The target is an Rrf2 family transcriptional regulator from a Saprospiraceae bacterium, or possibly one domain of it: MIFLSFYHFSINIFILLLHMLSKTSKYGLKATTHMVSHHEAGKLFKVEELSTELQIPKHFLAKVMLDLTKKGILSSVKGPRGGFYFSDIQLEFTPADVIFALENDDFLRTCIMEIRPCDLQKTCPFHNKYSVIKQEIISGLQCNTFRDLISTS

The starting design is a 64-residue minibinder: HPSPYEIARMEVFEVGAALGISDEEADAKIQKVKKAKGYSEDNEEDVRKLKKAVIYLMTVKAMP

Predicted starting complex, target first:
């Protein structure tokens, strides 16, 4: 009983911190996860389809998908029959890579107490604990590639 | 003493409960991922990947 309570507490912290991600990062994770859950050879995903299925504003999702493509996480085909996809090599990316691409590597630096870059010189009493928790989240997000997640919906 | 796999299942159920997902639905996700990837209950790395995958999928689904 006490053992399960401590264990549950750790897991709840991880889930809680994932809810602290920016709207952009959440939408990026939702879109890429949907794409791998419905992955088929040669299948392209249109922003309109993703916007409808995920209930994400089309214009915002388009910006997210474009950013991921610019960062090399996704590929795209132009034109009326075009859309977004993971190439075979891009399936080796992880959900953590999506966050890093969309947060511009500031995720570990943002101090939870002030929503500002944290002083990495350890003058903040919460910096070390917050940094460890963020690393645990990142480790969990790096554990599985998008290839590992295919056909898991 | 429970196996690493049984502990991982309990972890997934605890996360599921926090997200409003029943133990039955969470277990269905465990079995689906395990079968799709051929993960072995006796392989610690497979168990770790399985747990993290299911927790990730449940969390992404539940995000507002």
């Amino acid at each position: 009983m006490i053992f399960l309570s401590f264990y549950h507490f750790s897991i709840n912290i991880f889930i809680l911190l994932l809810h602290m991600l920016s709207k952009t990062s959440k939408y990026g994770l939702k879109a890429t996860t949907h794409m791998v859950s419905h992955h088929e050879a040669g299948k392209l995903f249109k922003v309109e389809e993703l916007s409808t299925e995920l209930q994400i504003p089309k214009h915002f999702l388009a910006k997210v998908m474009l950013d991921l493509t610019k960062k090399g996480i996704l590929s795209s085909v132009k034109g009326p029959r075009g859309g977004f996809y993971f190439s075979d090599i891009q399936l080796e990316f992880t959900p953590a890579d999506v966050i890093f691409a969309l947060e511009n590597d500031d995720f570990l630096r943002t101090c939870i107490m002030e929503i500002r870059p944290c002083d990495l010189q350890k003058t903040c009493p919460f910096h070390n604990k917050y940094s460890v928790i963020k690393q645990e989240i990142i480790s969990g997000l790096q554990c599985n590639t998008f290839r590992d997640l295919i056909s898991t919906s | 003493h429970p196996s690493p796999y049984e502990i991982a299942r309990m972890e997934v159920f605890e996360v599921g409960a926090a997200l409003g997902i029943s133990d039955e639905e969470a277990d269905a996700k465990i079995q689906k991922v395990k079968k799709a990837k051929g993960y072995s209950e006796d392989n610690e790395e497979d168990v770790r990947k399985l747990k993290k995958a299911v927790i990730y999928l449940m969390t992404v689904k539940a995000m507002p």

The binder's first helix lies against target Tyr7, Ile11 and Ile15, and its second meets the target's C-terminal residues, from Arg147 to Ser153. Its third helix and tail span a largely nonpolar surface that includes target Phe14, Leu18, Leu29, Thr33, Cys143 and Leu149. All structures and effects on binding described here are computational predictions, not measurements. Each variant is made from, and compared with, the best design so far, called the parent. Mutations always refer to the binder.

M63D changes a methionine in the binder's tail that rests against target Lys26, Leu29 and Lys30, with a backbone hydrogen bond to Lys30. The variant ranks far worse, and no reliable complex is predicted. Despite the nearby lysines, a short carboxylate is probably a poor substitute for a long nonpolar chain.

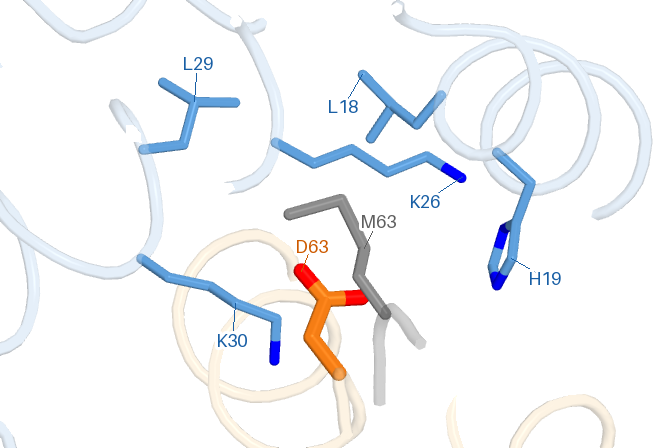
M63D overlaid on the parent's pose near target Lys26, Leu29 and Lys30, with the old side chain gray, the new one orange and target residues blue. Dashes in these pictures mark polar contacts in a single prediction; the text goes by what most predictions agree on, which may be fewer bonds.

K32L replaces a second-helix lysine that contacts target Thr152 and Ser153 and hydrogen bonds to the Ser153 backbone. The calculation strongly disfavors it and finds no dependable binding mode. Leucine cannot donate that bond, which may matter at the target's polar chain end.

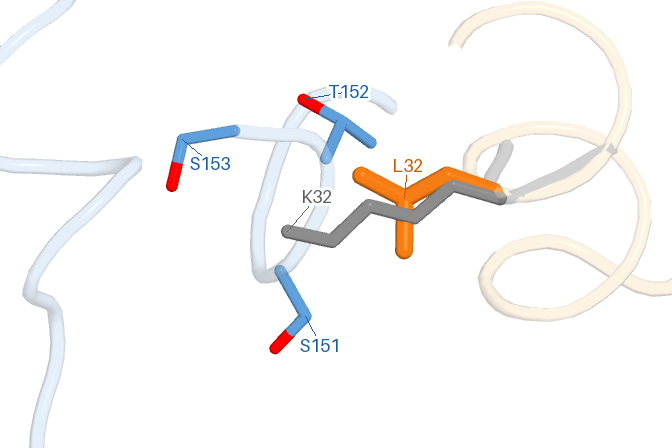
K32L overlaid on the parent's pose, beside target Thr152 and Ser153.

Further along that helix, K37L removes a lysine that lies against target Asp148 and hydrogen bonds to the backbone of Arg147 and Asp148. Predicted affinity is much lower, and the binder's placement becomes uncertain. The backbone carbonyls here probably need a donor.

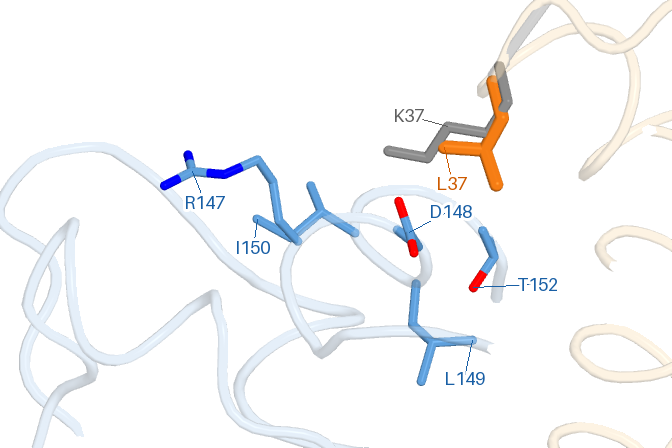
K37L overlaid on the parent's pose, near target Arg147 and Asp148.

K32H+K49D+T59S alters binder Lys32 and two third-helix residues. Lys49 touches target Cys143, forms a salt bridge with Asp148 and bonds through its backbone to Asn144, while Thr59 touches target Leu18. The combination is predicted to impair binding severely, leaving no credible pose. Repulsion between the new aspartate and target Asp148 is plausible, but the effects cannot be separated.

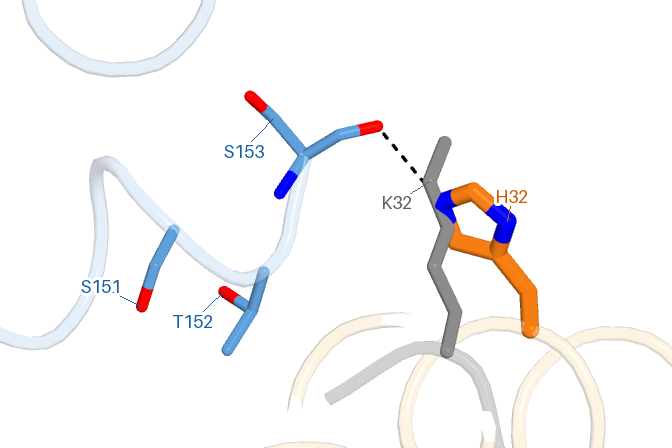
K32H with target Ser151, Thr152 and Ser153.

K49H+Y56A+V60E changes binder Lys49 and two later residues of its helix. Tyr56 hydrogen bonds to target Thr33 and nestles among Thr33, Pro95, Leu141 and Leu149. Val60 contacts target Lys30 and Thr33, with a backbone bond to Lys30. This variant ranks far worse and is not docked with confidence. Losing the ring, weakening the salt bridge and charging a packing position could each contribute.

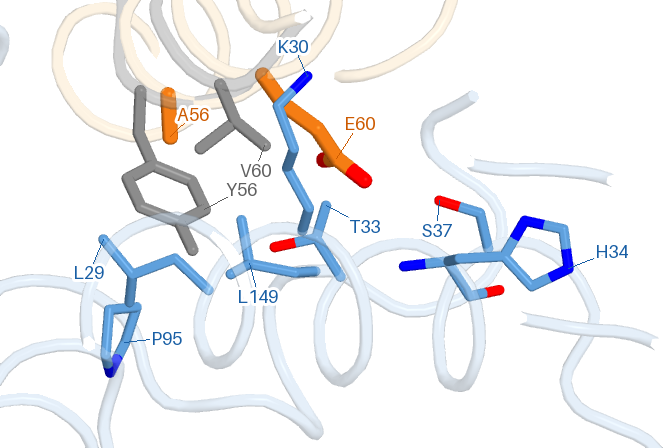
Y56A and V60E overlaid on the parent's pose, near target Lys30, Thr33, Pro95 and Leu149.

K49T+M63V shortens both the binder lysine paired with target Asp148 and the methionine beside target Leu29. The modelled interaction gets much weaker, with no well-defined complex. Threonine cannot form the salt bridge and valine may lack reach, though neither is tested alone.

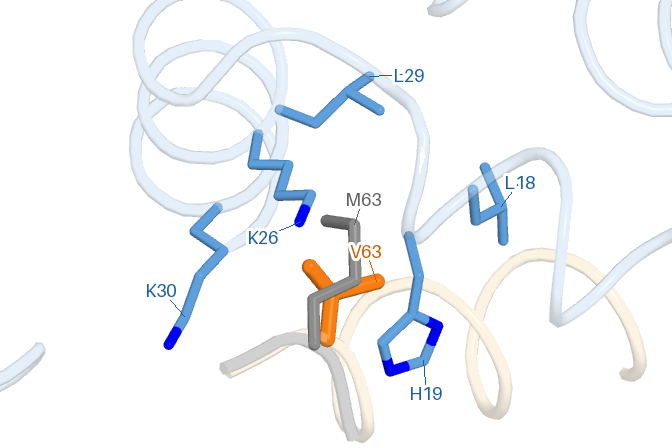
M63V with target Lys26, Leu29 and Lys30.

R48K+Y56R+M63I changes binder Arg48, which only grazes target Cys143, along with Tyr56 near target Pro95 and Met63 near target Leu29. It is heavily disfavored by the calculation, and its pose is unresolved. Arginine in the tyrosine's mostly nonpolar pocket is one possible cause, and the branched residue at 63 is another.

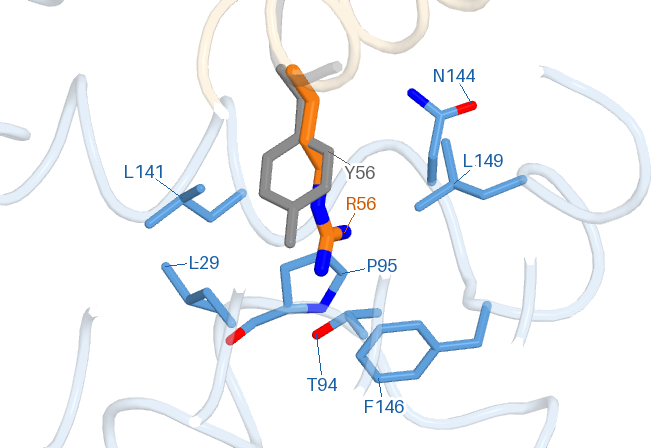
Y56R overlaid on the parent's pose, among target Pro95, Leu141 and Leu149.

V60S substitutes the binder valine that lies on target Lys30 and Thr33. Predicted affinity falls sharply, and no trustworthy pose emerges. Serine keeps the backbone groups, so the loss probably reflects the valine's nonpolar packing.

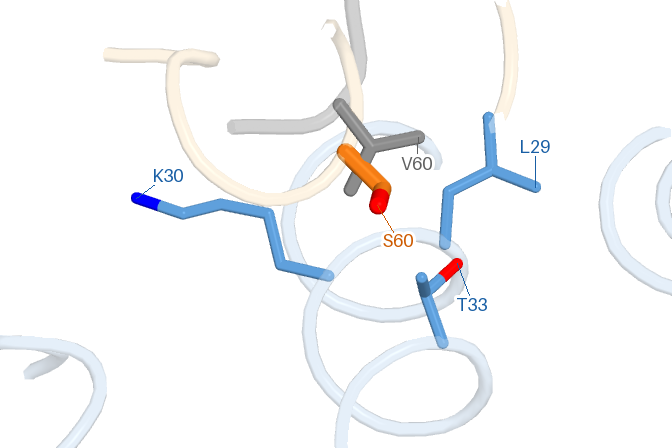
V60S with target Leu29, Lys30 and Thr33.

Y56A alone removes the binder ring that contacts target Thr33, Pro95, Leu141 and Leu149. The variant ranks far worse and cannot be placed reliably. This mutation is thus sufficient for a large predicted loss, presumably because it empties the pocket and removes the hydrogen bond to Thr33.

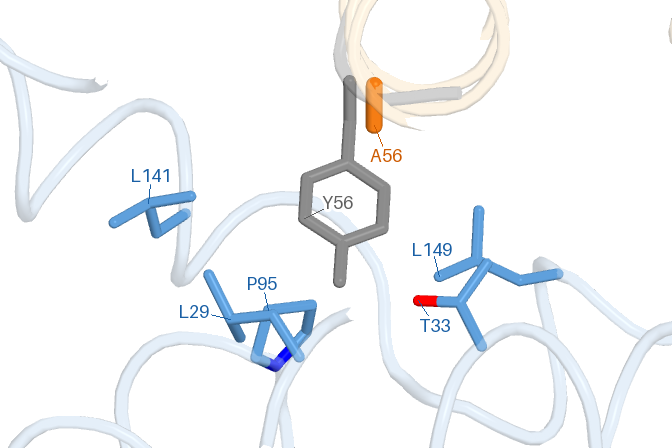
Y56A overlaid on the parent's pose, with target Thr33, Pro95, Leu141 and Leu149.

T59I replaces the binder threonine next to target Leu18. It is predicted to improve binding and becomes the parent. Isoleucine reaches target Phe14 and Ile15 as well as Leu18, although binder Leu57 loses its contact with target Leu149. A larger, wholly nonpolar side chain appears to suit this hydrophobic patch.

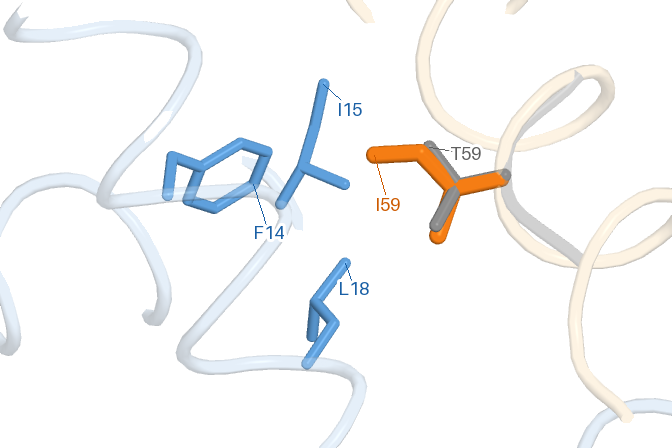
T59I with target Phe14, Ile15 and Leu18.

A36L enlarges a second-helix alanine that has no consistent contact with the target. The modelled interaction is much weaker, and the docking becomes uncertain. The contacts offer no explanation, though crowding of the target's C-terminal segment is conceivable.

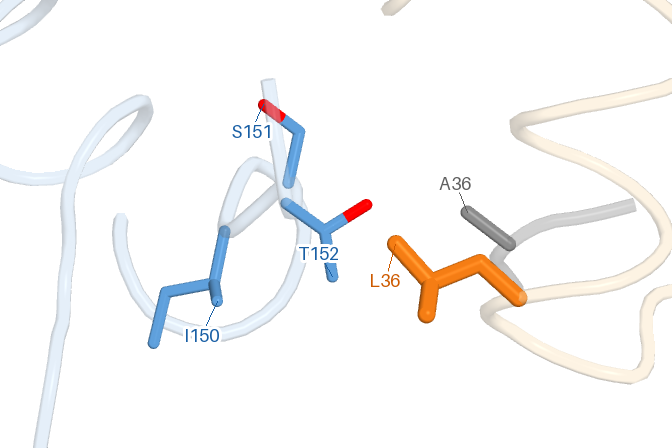
A36L with target Ile150, Ser151 and Thr152.

E11Q+R48I+I59L involves all three binder helices but the second. In this parent, Glu11 brushes target Ile11, Arg48 brushes target Ser139 and Cys143, and Ile59 lies on target Phe14, Ile15 and Leu18. The variant ranks better, and all three mutations are carried forward. Gln11 has no persistent contact, Ile48 just reaches Cys143, and Leu59 keeps Phe14 and Leu18. Binder Val15 also leaves target Ile11. These contacts do not explain the gain, and no single mutation can be credited.

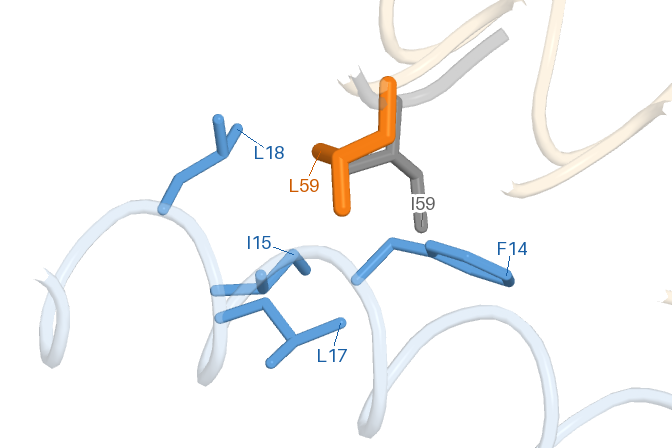
I59L with target Phe14, Ile15 and Leu18.

M63Q changes the binder's tail methionine, which now touches target Lys26 and keeps its backbone bond to Lys30. Predicted affinity is far lower, with no convincing complex. Glutamine is about as long as methionine, so the position seems to need nonpolar character as well as reach.

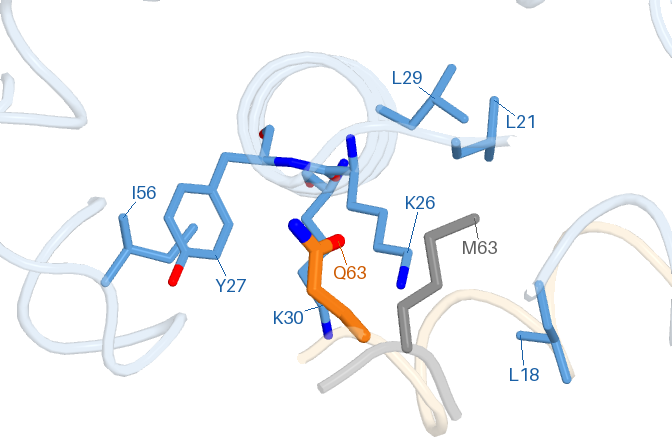
M63Q overlaid on the parent's pose, near target Leu18, Lys26, Leu29 and Lys30.

K52Y replaces a third-helix lysine that hydrogen bonds to target Ser139 and lies over Gly140 and Cys143. The calculation strongly favors it, and it becomes the parent. Tyrosine gives up the hydrogen bond but keeps Gly140 and Cys143 and adds target Phe14. Binder Ala18, Lys49 and Met63 gain contacts with target Ile15, Cys143 and Lys30, respectively, while binder Val60 loses its backbone bond to Lys30. The ring probably fits the flat surface over the glycine and links it to the hydrophobic patch at Phe14.

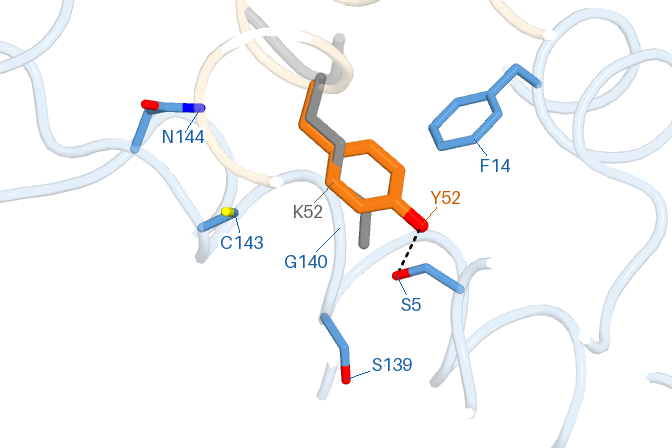
K52Y with target Phe14, Ser139, Gly140 and Cys143.

I48R+L57A restores the binder's original arginine and trims a leucine. In the parent, Ile48 and Leu57 make only glancing contact with target Cys143 and Thr33, respectively. Predicted affinity is higher, and both mutations are kept. Arg48 hydrogen bonds to target Ser139 and rests on Cys143, while Ala57 has no lasting contact. Binder Ala36 now meets target Ser151 and binder Lys37 bonds to the target's Ile150 backbone, but binder Lys49 stops packing against target Cys143 and Asp148. The arginine may supply the partner that Ser139 lost with K52Y, although its effect is not isolated.

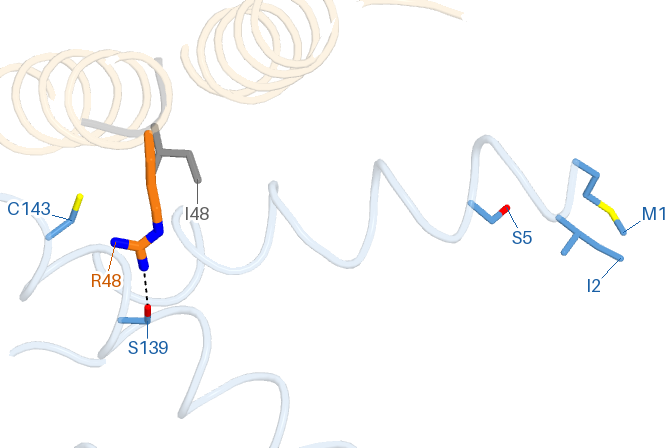
I48R with target Ser139 and Cys143.

K37G removes the binder side chain that now bonds to the backbone of target Asp148 and Ile150 and contacts Asp148 and Thr152. The variant ranks worse and is set aside. Glycine only skims target Ser151. Binder Lys32 loses its bond to target Ser153, and binder Gln11 and Val15 lose contacts with target Ile11 that are present in this parent, although binder Lys49 regains target Cys143. As with leucine at this position, the missing donor is a likely cause, and glycine may also loosen the helix.

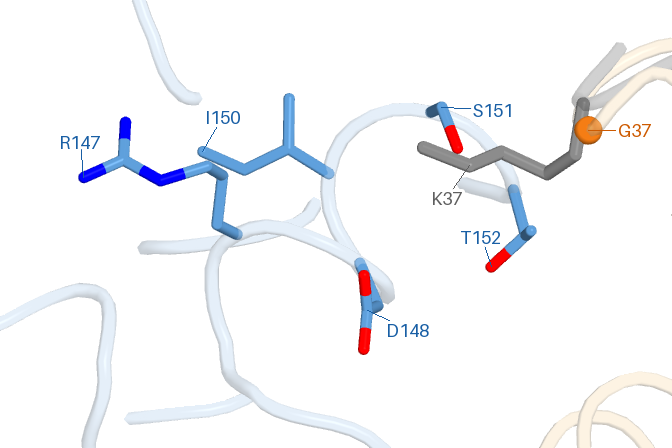
K37G with target Asp148, Ile150, Ser151 and Thr152.

K32V+V33Y+A53G changes binder Lys32, bonded to the target's Ser153 backbone, Val33, which rests on target Thr152, and Ala53, which lightly touches target Asn144 and Leu149. The set is predicted to impair binding and is not kept. Val32 makes no regular contact, Tyr33 meets Leu149 instead of Thr152, and Gly53 keeps the same light contacts. Binder Ala36 leaves target Ser151, and binder Ile55 leaves target Ile11. A looser hold on the target's C-terminus would fit K32L, but any of the mutations could contribute.

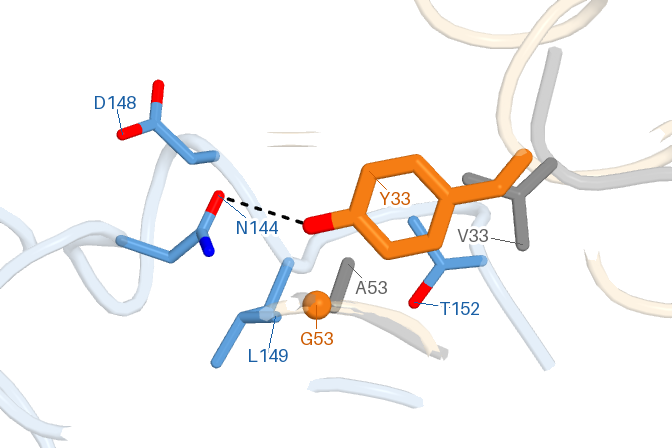
V33Y and A53G with target Asn144, Leu149 and Thr152.

K49R+Y52F+Y56W makes conservative changes at binder Lys49, bonded to target Asn144 and Asp148, Tyr52, on target Phe14, Gly140 and Cys143, and Tyr56, in the pocket by target Thr33. The modelled interaction gets much weaker. Arg49 preserves both polar interactions, but Phe52 no longer contacts Phe14. Trp56 still hydrogen bonds to Thr33 yet loses its packing against Thr33 and Leu149. Binder Gln11 and Ile55 also leave target Ile11, and binder Lys37 stops packing against target Asp148. The altered rings may seat the helix less well, although their separate effects are unknown.

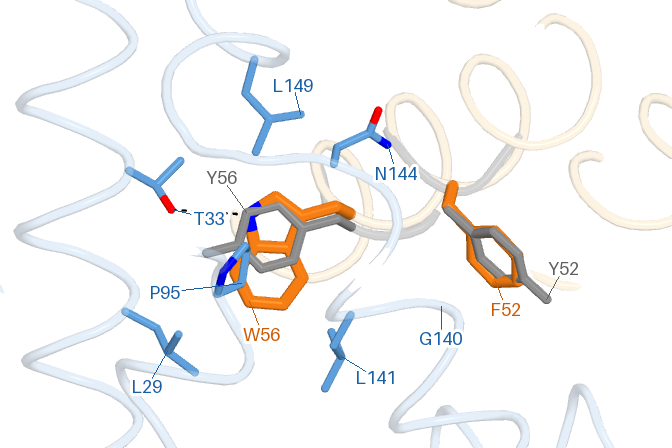
Y56W and Y52F with target Thr33, Pro95, Gly140, Leu141 and Leu149.

The best design is the I48R+L57A variant, which differs from the start by E11Q+K52Y+L57A+T59L. It ranks far better than the starting design, and its interface is predicted with confidence: HPSPYEIARMQVFEVGAALGISDEEADAKIQKVKKAKGYSEDNEEDVRKLKYAVIYAMLVKAMP

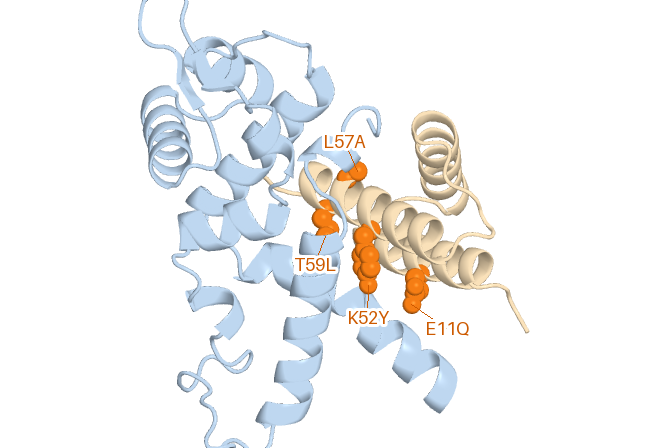
The final complex, with the target pale blue, the binder pale orange and side chains that differ from the start shown as orange spheres.

For this target, the predictions favor an interface carried by aromatic and nonpolar side chains on the binder's third helix and tail. Tyrosine at 52 covers target Phe14, Gly140 and Cys143, and tyrosine at 56 fills the pocket lined by target Leu29, Thr33, Pro95, Leu141 and Leu149 while bonding to Thr33. Isoleucine or leucine suits position 59 against target Phe14 and Leu18, and Val60 and Met63 cover the surface around target Lys30.

At the polar edge, the calculation favors long, positively charged donors: binder Lys32 and Lys37 for the target's C-terminal backbone and, on less direct evidence, Lys49 for target Asp148 and Arg48 for target Ser139. It argues against removing the donors at 32 and 37, truncating Tyr56, placing polar residues at 60 or 63, and adding bulk at 36. Even conservative exchanges at 49, 52 and 56 are disfavored when made together.